# Side chains at the interface of a minibinder and an NTF2 family protein

A tyrosine on one of the target's strands stands out at this site, because nonpolar side chains from the binder's first and second helices gather around it. The target is a nuclear transport factor 2 (NTF2) family protein from Bacteroidota, and the binder is a 63-residue minibinder. Nothing here is measured: structures and outcomes alike are computed predictions.

Target sequence: MKKIMITAVLFLFGITAFAQKETNGTIYIKHPYIEVVNNAVKDYTSKDFKSLKKYYADSAMYWQSGMEKFAPMNDAIERWTNDENYLTDISLEAVGYPDYLHYEQGDVEYVQSWWNWSAKSKKTGEVFKVPMVMFDAFNKNGKIVRQFIYGDFSKAMAERM

Starting binder: MDDDDVVVVEIVSALKNPEQMPELFKDPEKLQKFLDATMEQRANPKSPDDVIDVDAVFAAVNS

Co-folded model of the target and the binder:
Amino acid sequence: MKKIMITAVLFLFGITAFAQKETNGTIYIKHPYIEVVNNAVKDYTSKDFKSLKKYYADSAMYWQSGMEKFAPMNDAIERWTNDENYLTDISLEAVGYPDYLHYEQGDVEYVQSWWNWSAKSKKTGEVFKVPMVMFDAFNKNGKIVRQFIYGDFSKAMAERM
Amino acid sequence: MDDDDVVVVEIVSALKNPEQMPELFKDPEKLQKFLDATMEQRANPKSPDDVIDVDAVFAAVNS
Repeated sequence: MKKIMITAVLFLFGITAFAQKETNGTIYIKHPYIEVVNNAVKDYTSKDFKSLKKYYADSAMYWQSGMEKFAPMNDAIERWTNDENYLTDISLEAVGYPDYLHYEQGDVEYVQSWWNWSAKSKKTGEVFKVPMVMFDAFNKNGKIVRQFIYGDFSKAMAERM
Repeated sequence: MDDDDVVVVEIVSALKNPEQMPELFKDPEKLQKFLDATMEQRANPKSPDDVIDVDAVFAAVNS
């Protein structure tokens, strides 16, 4: 009996150790927060920048490739509003579909989404196309608290000159 | 139950702790590889409910 129990314990312990994959969360293809992100993109592309504020916490922060650090989201919304002075035909074309990510450690929630951003220079007529990935971190009230964007906007941003 | 709860995945540490910028975000080449790998997968899903293959993204970033 003791020899059998020792063997069974070692077998179960080995199975448990083998089954302990390093995981920290789950990815879902359906979640209400995906719709929040899709609606925010829709308001952005329809130039309803006033409505954008309802998706974000008051203290929300924004970062994109090329920035040294995060800045207040309201500064980003103001910049997007002013971009219409230099750019036209601003659009985001969805690439595939977004995911919702729930991290177990810290109970942290994100949406990740993929877009082809495009715009046209008012000065030169040049069309800019920027593939991008966007992450939106949510608080427990369903508001976005942080947004991260990876993409090379350097050419389009030069139009502000 | 929830067939949409499909995949338990290993997730990049930046996504684990968004308040700490990971070494990945400090290296522009690795950031570009991350963008390219995730964008390619999302543009070419194997099925309508496919999710990002994090292991393949890591392999591309570290290549």

That tyrosine is the target's Y150, contacted at the start by binder residues F25, L31, F34 and L35. Further along helix 2, the binder's T38, M39 and R42 lie against target W114, while binder loops reach target I27, I29, Y97 and Y103. Each variant makes one mutation in the current lead, the best binder so far, and is compared with it.

## Helix 1 and the loop after helix 2

Consider V51L, which is predicted to leave binding about where it is. In the starting design, this loop valine rests against target I27. The longer leucine has no reliably modelled placement, so there is little to say about its contacts. The starting design remains the current lead.

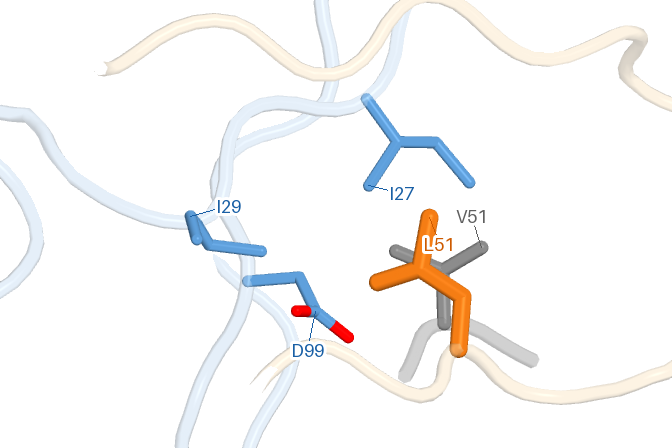
V51L is shown with the old side chain in gray, the new one in orange, and target residues I27, I29 and D99 in blue. The close-ups each come from a single predicted structure, whose polar contacts are dashed; some don't hold up in repeat predictions, and the text doesn't count them.

With P22I, predicted affinity for the target improves greatly. The proline in helix 1 makes no consistent contact, whereas isoleucine nestles among target W63, F70, F148 and Y150, and its backbone hydrogen-bonds to Y150. Nearby, binder N17 picks up target Y110 and binder P18 picks up F135. A branched hydrocarbon probably suits this aromatic patch, and removing a proline may also relax the helix. P22I is carried forward.

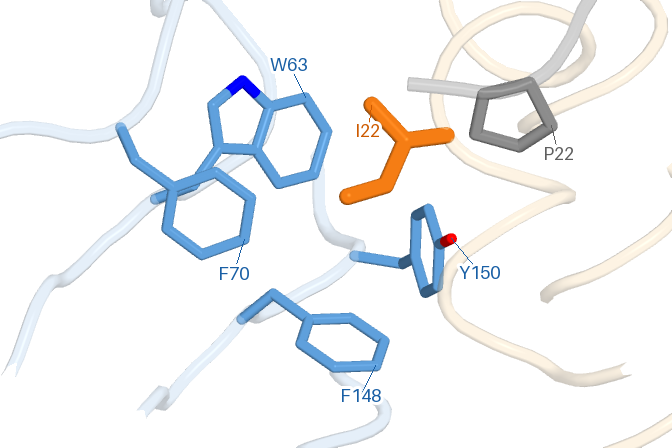
P22I is shown with target W63, F70, F148 and Y150, with the old binder laid onto the new pose.

The F25S variant has a modelled affinity similar to the current lead's. Phenylalanine at this helix 1 position touches target Y150, and serine still does, although binder V6 loses its contact with target I29. The large ring appears to be dispensable, but the lead keeps F25.

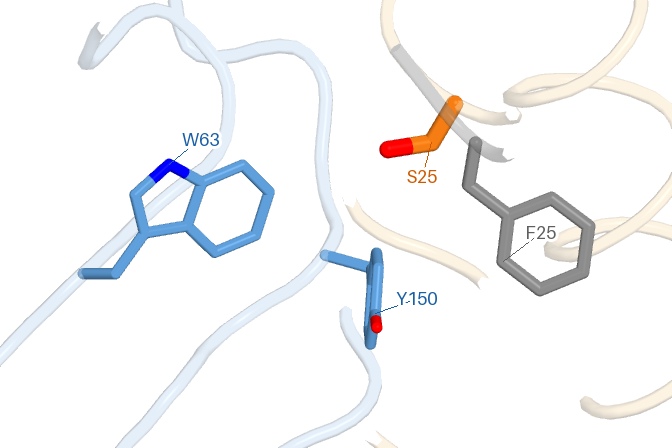
F25S appears beside target W63 and Y150.

When P45A is introduced into the current lead, predicted binding improves. Both residues lie against target Y97 from the loop after helix 2, so the local contact does not explain the gain. Elsewhere, binder V6 moves from target I29 to Y28, binder V9 and T38 gain packing with I27 and W114 respectively, and binder R42 gives up its G96 contact and a hydrogen bond to Y97. A more flexible loop may let the binder settle differently. The lead now carries P22I and P45A.

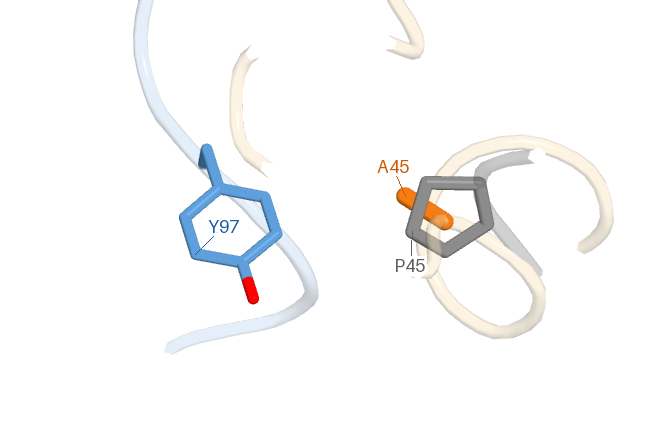
P45A is drawn next to target Y97.

## The N-terminal loop and helix 3

Take V12S, which is expected to make little difference to binding. The valine, in the binder's N-terminal loop, has no persistent partner on the target, and serine only grazes target E22. Binder L35 also loses contact with target M132, at no evident net cost. The mutation is not kept.

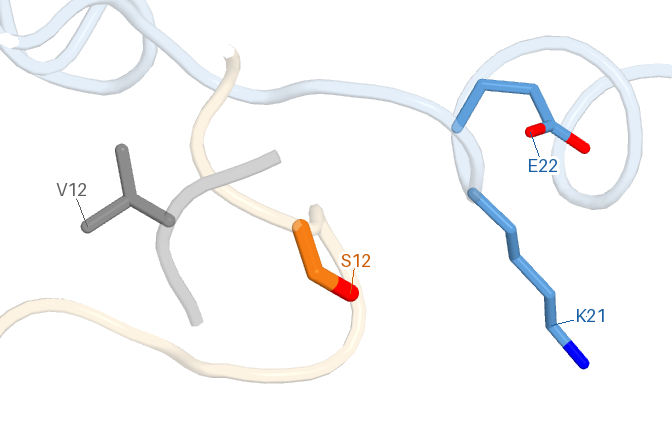
V12S is shown with target K21 and E22, with the old binder superimposed on the new pose.

For V54Y, computed affinity holds roughly steady. The helix 3 valine makes no lasting contact, while tyrosine reaches target Q112, lying against it and forming a hydrogen bond. Binder L15 gains a backbone hydrogen bond to target Y103, but binder V9, N17 and R42 lose interactions with I27, Y110 and the Y97 backbone respectively. Gains and losses may cancel, and V54 stays.

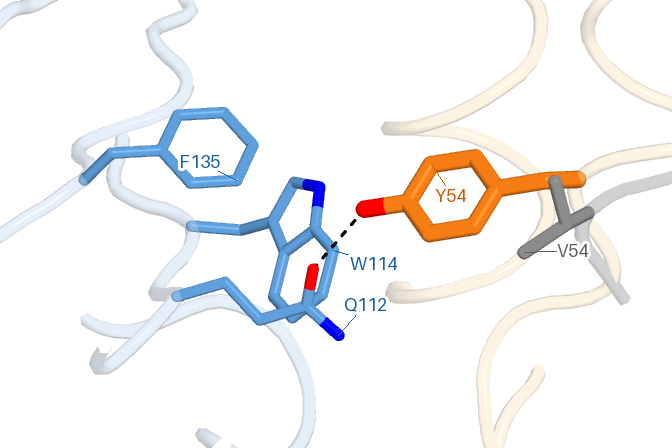
V54Y is pictured with target Q112, W114 and F135.

Compared with the current lead, V9K is predicted to bind about equally well. Valine uses its side chain to contact target I27, whereas lysine pairs with I27 through a hydrogen bond between backbones. That bond needs no particular side chain, which may be why this loop position tolerates a charge. The lead is unchanged.

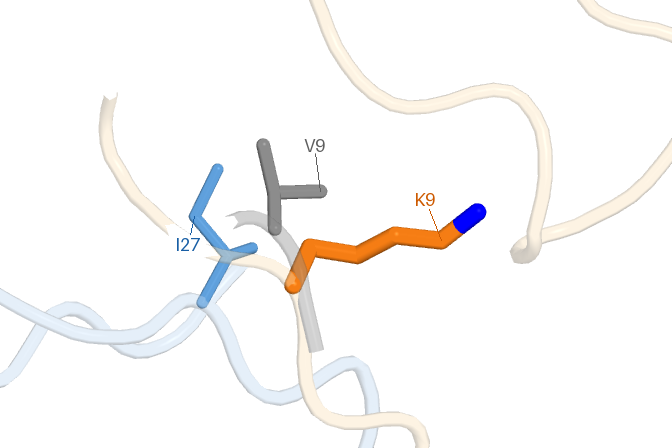
V9K is shown alongside target I27.

## Helix 2 and the binder's loops

When L35Q goes into the current lead, modelled binding is much weaker. From helix 2, leucine fits against target M132, Y150 and G151. Glutamine trades this packing for hydrogen bonds to the backbone of target P131 and Y150, and the binder's N-terminal loop adds contacts with T23, N24 and T26. The new bonds probably cannot repay the lost nonpolar packing and the cost of taking an amide out of water. L35 is retained.

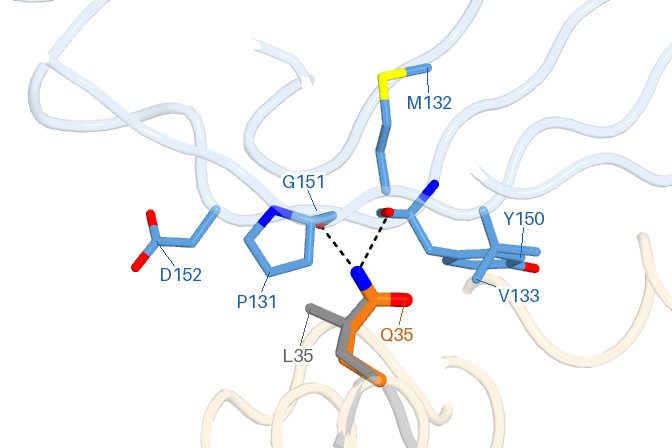
L35Q is drawn among target P131, M132, V133, Y150, G151 and D152.

Consider R42F, which is predicted to worsen binding sharply. The helix 2 arginine lies along target V95 and W114 and hydrogen-bonds to the backbone of Y97. Phenylalanine keeps the packing and adds G96, but loses the hydrogen bond. Binder K26, L35 and V51 lose contacts too, suggesting that a rigid ring in place of a flexible, charged chain disturbs the wider fit. The lead keeps R42.

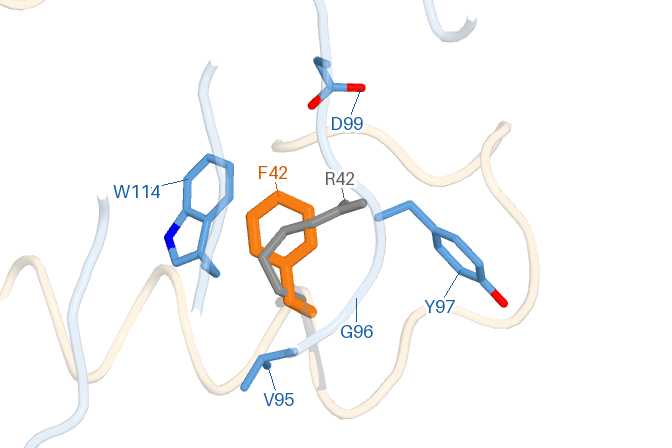
R42F appears with target V95, G96, Y97, D99 and W114.

With A14S, expected affinity is essentially maintained. Neither alanine nor serine engages the target consistently from this spot in the N-terminal loop, so the added hydroxyl seems to have little to act on. Binder L35 slips away from target M132, and the mutation is not carried forward.

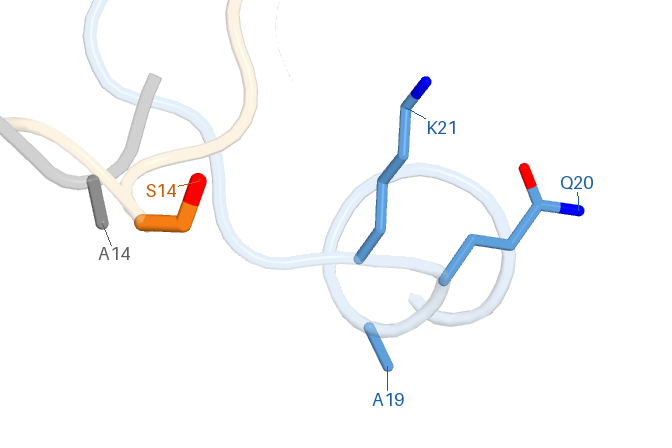
A14S is shown with target A19, Q20 and K21.

The P48V variant comes out below the current lead in predicted affinity. Proline and valine both contact target I29 and Y97 from the loop after helix 2, so their partners do not account for the drop. Farther away, binder N17 loses a hydrogen bond to target Y110 and binder E10 gains contact with T23. Proline may hold this part of the loop in a useful shape, and it stays.

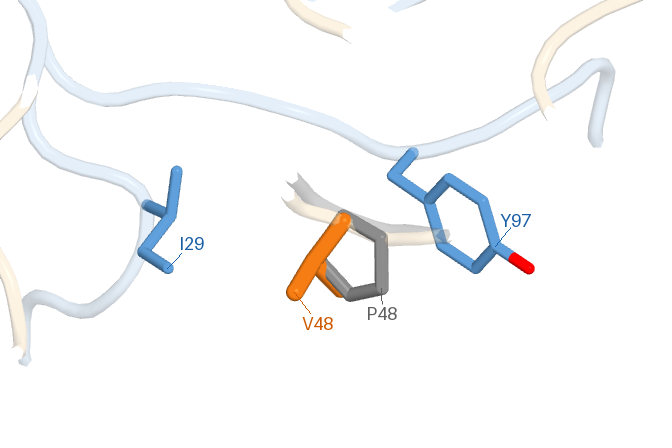
P48V is pictured with target I29 and Y97.

Introducing I11L leaves computed binding essentially unchanged. Isoleucine only brushes target K21 in the current lead, while leucine settles against G25, I27 and Y103. Binder L35 meanwhile loses target M132. Extra contact from this loop evidently need not mean a better design, and the lead keeps I11.

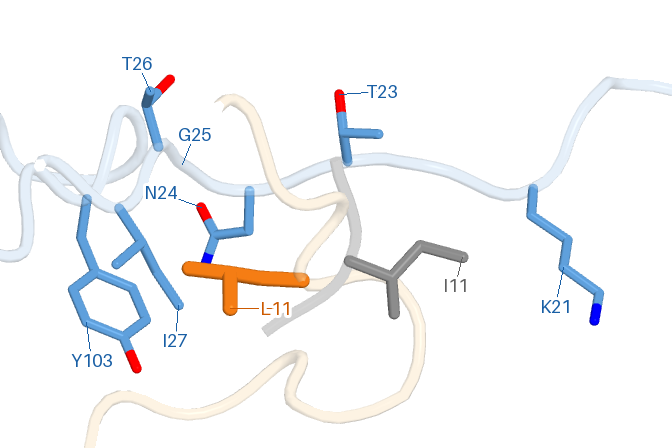
I11L is drawn with target residues including K21, G25, I27 and Y103.

## Around target Y150 and Y97

Now take L35K, which is expected to weaken binding severely. Where leucine packs against target M132, Y150 and G151, lysine makes only glancing contact with P131, Y150, G151 and D152. Binder K26 loses its hydrogen bond to the backbone of target E68, and new contacts from binder V9 do not compensate. Together with L35Q, this suggests that position 35 needs a nonpolar side chain, even with the acidic D152 nearby. Leucine stays.

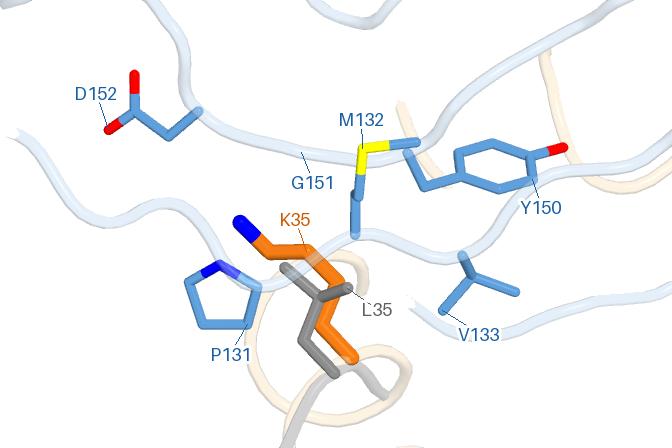
L35K is shown among target P131, M132, V133, Y150, G151 and D152.

For I22T, modelled affinity falls. Threonine preserves the contacts with target W63 and Y150, including the backbone hydrogen bond, but no longer reaches F70 or F148. Binder P18, E19 and K26 also shed contacts. Threonine branches as isoleucine does but is smaller and polar, so the patch probably rewards hydrocarbon bulk beyond the mere absence of proline. I22 is retained.

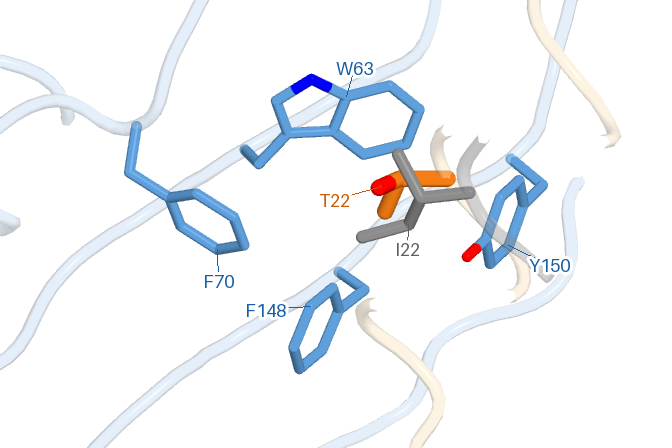
I22T appears with target W63, F70, F148 and Y150.

Set against the current lead, S47N has similar predicted affinity. Either side chain merely skims target Y97 from the loop after helix 2. The N-terminal loop gains interactions with target T23, T26 and I27, while binder T38 loses its packing with W114 and binder R42 its bond to the Y97 backbone. These shifts may offset each other, and S47 stays.

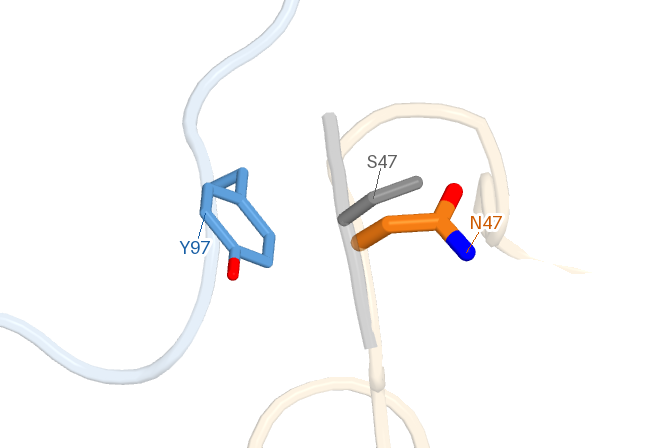
S47N is drawn beside target Y97.

When L31F is made in the current lead, predicted binding drops steeply. The helix 2 leucine contacts target Y150, and phenylalanine extends that reach to S65 and G151. However, binder I22 loses both its packing and its hydrogen bond with Y150, and binder L35 loses Y150 as well. The larger ring seems to crowd its neighbours off the tyrosine, and added contacts in the N-terminal loop do not make up for it. The lead keeps L31.

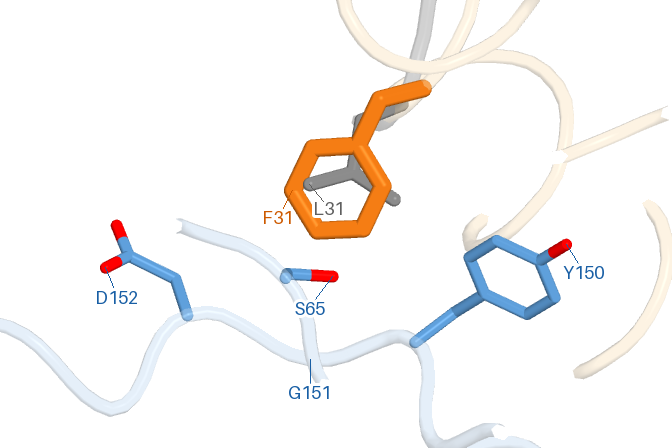
L31F is pictured with target S65, Y150, G151 and D152.

## The strands around target Q112 and W114

Consider K16Y, which is predicted to improve binding. The lysine, in the loop just before helix 1, rests on target Q105. Tyrosine instead lies against F135 and hydrogen-bonds to Q112, while its backbone bonds to N24 and Y103. Binder V9 and I11 gain backbone pairing with target I27 and N24, although binder N17 lets go of Y110 and binder E19 loses packing with R146. A ring with a polar tip plausibly suits a surface that offers both an aromatic and an amide. K16Y joins the lead.

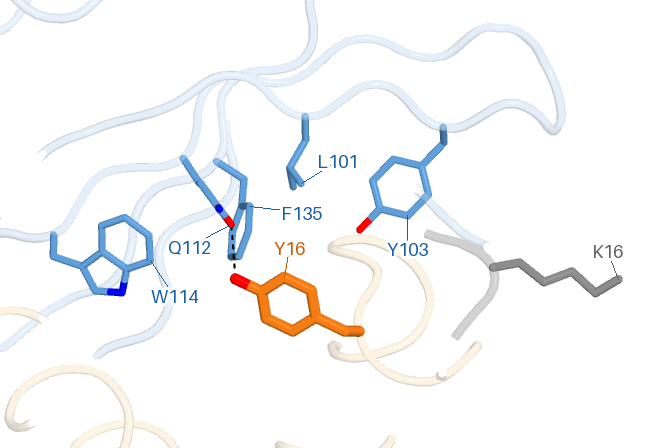
K16Y is shown with target L101, Y103, Q112, W114 and F135, with the old binder overlaid on the new pose.

With R42K, computed affinity stays about the same. Lysine keeps arginine's contacts with target V95 and W114 and its backbone pairing with G96, and adds packing against G96 and a hydrogen bond to the Y97 backbone. Binder V9 and V12 lose packing with target I27 and K21. Unlike phenylalanine, lysine offers a flexible stem and a charged tip, which probably explains why it can stand in. The lead retains R42.

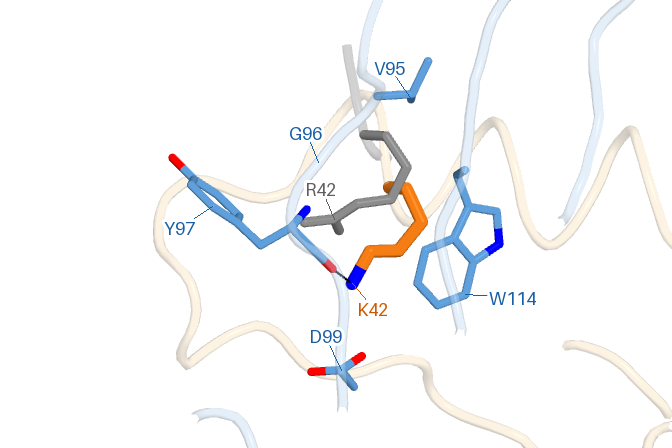
R42K is drawn with target V95, G96, Y97, D99 and W114.

## The interface as a whole

The best design overall carries K16Y, P22I and P45A. It is predicted to bind far better than the starting design, and its interface is modelled with confidence.

Final binder: MDDDDVVVVEIVSALYNPEQMIELFKDPEKLQKFLDATMEQRANAKSPDDVIDVDAVFAAVNS

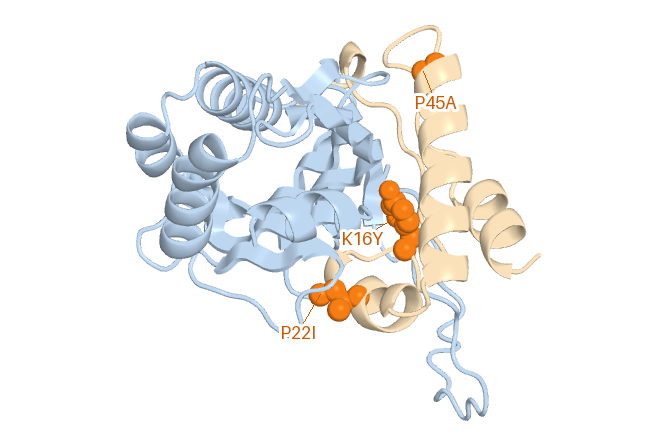
The final complex is shown with the target in pale blue, the binder in pale orange, and the side chains that differ from the start as orange spheres.

The predictions favor a binder that surrounds target Y150 with nonpolar side chains of the proper size. That means isoleucine at binder position 22 to reach target W63, F70 and F148, and leucines at 31 and 35. Proline or threonine at 22, a bulky ring at 31, and polar or charged residues at 35 are best avoided.

Near target W114, they favor a long, flexible, positively charged residue at binder position 42, where arginine and lysine both serve and phenylalanine does not. Binder T38, M39 and I52 also contact W114, but no variant tests their contribution. At binder position 16, tyrosine is preferred to lysine, apparently because it combines packing against target F135 with a hydrogen bond to Q112.

In the loop beside target Y97, the predictions prefer alanine at binder position 45 but proline at 48, so each proline needs judging separately. Binder positions 9, 11, 12, 14, 25, 47, 51 and 54 tolerate the substitutions tried without clear benefit. Added contacts alone are a poor guide: the predictions favor those that leave the close nonpolar fit around target Y150 intact.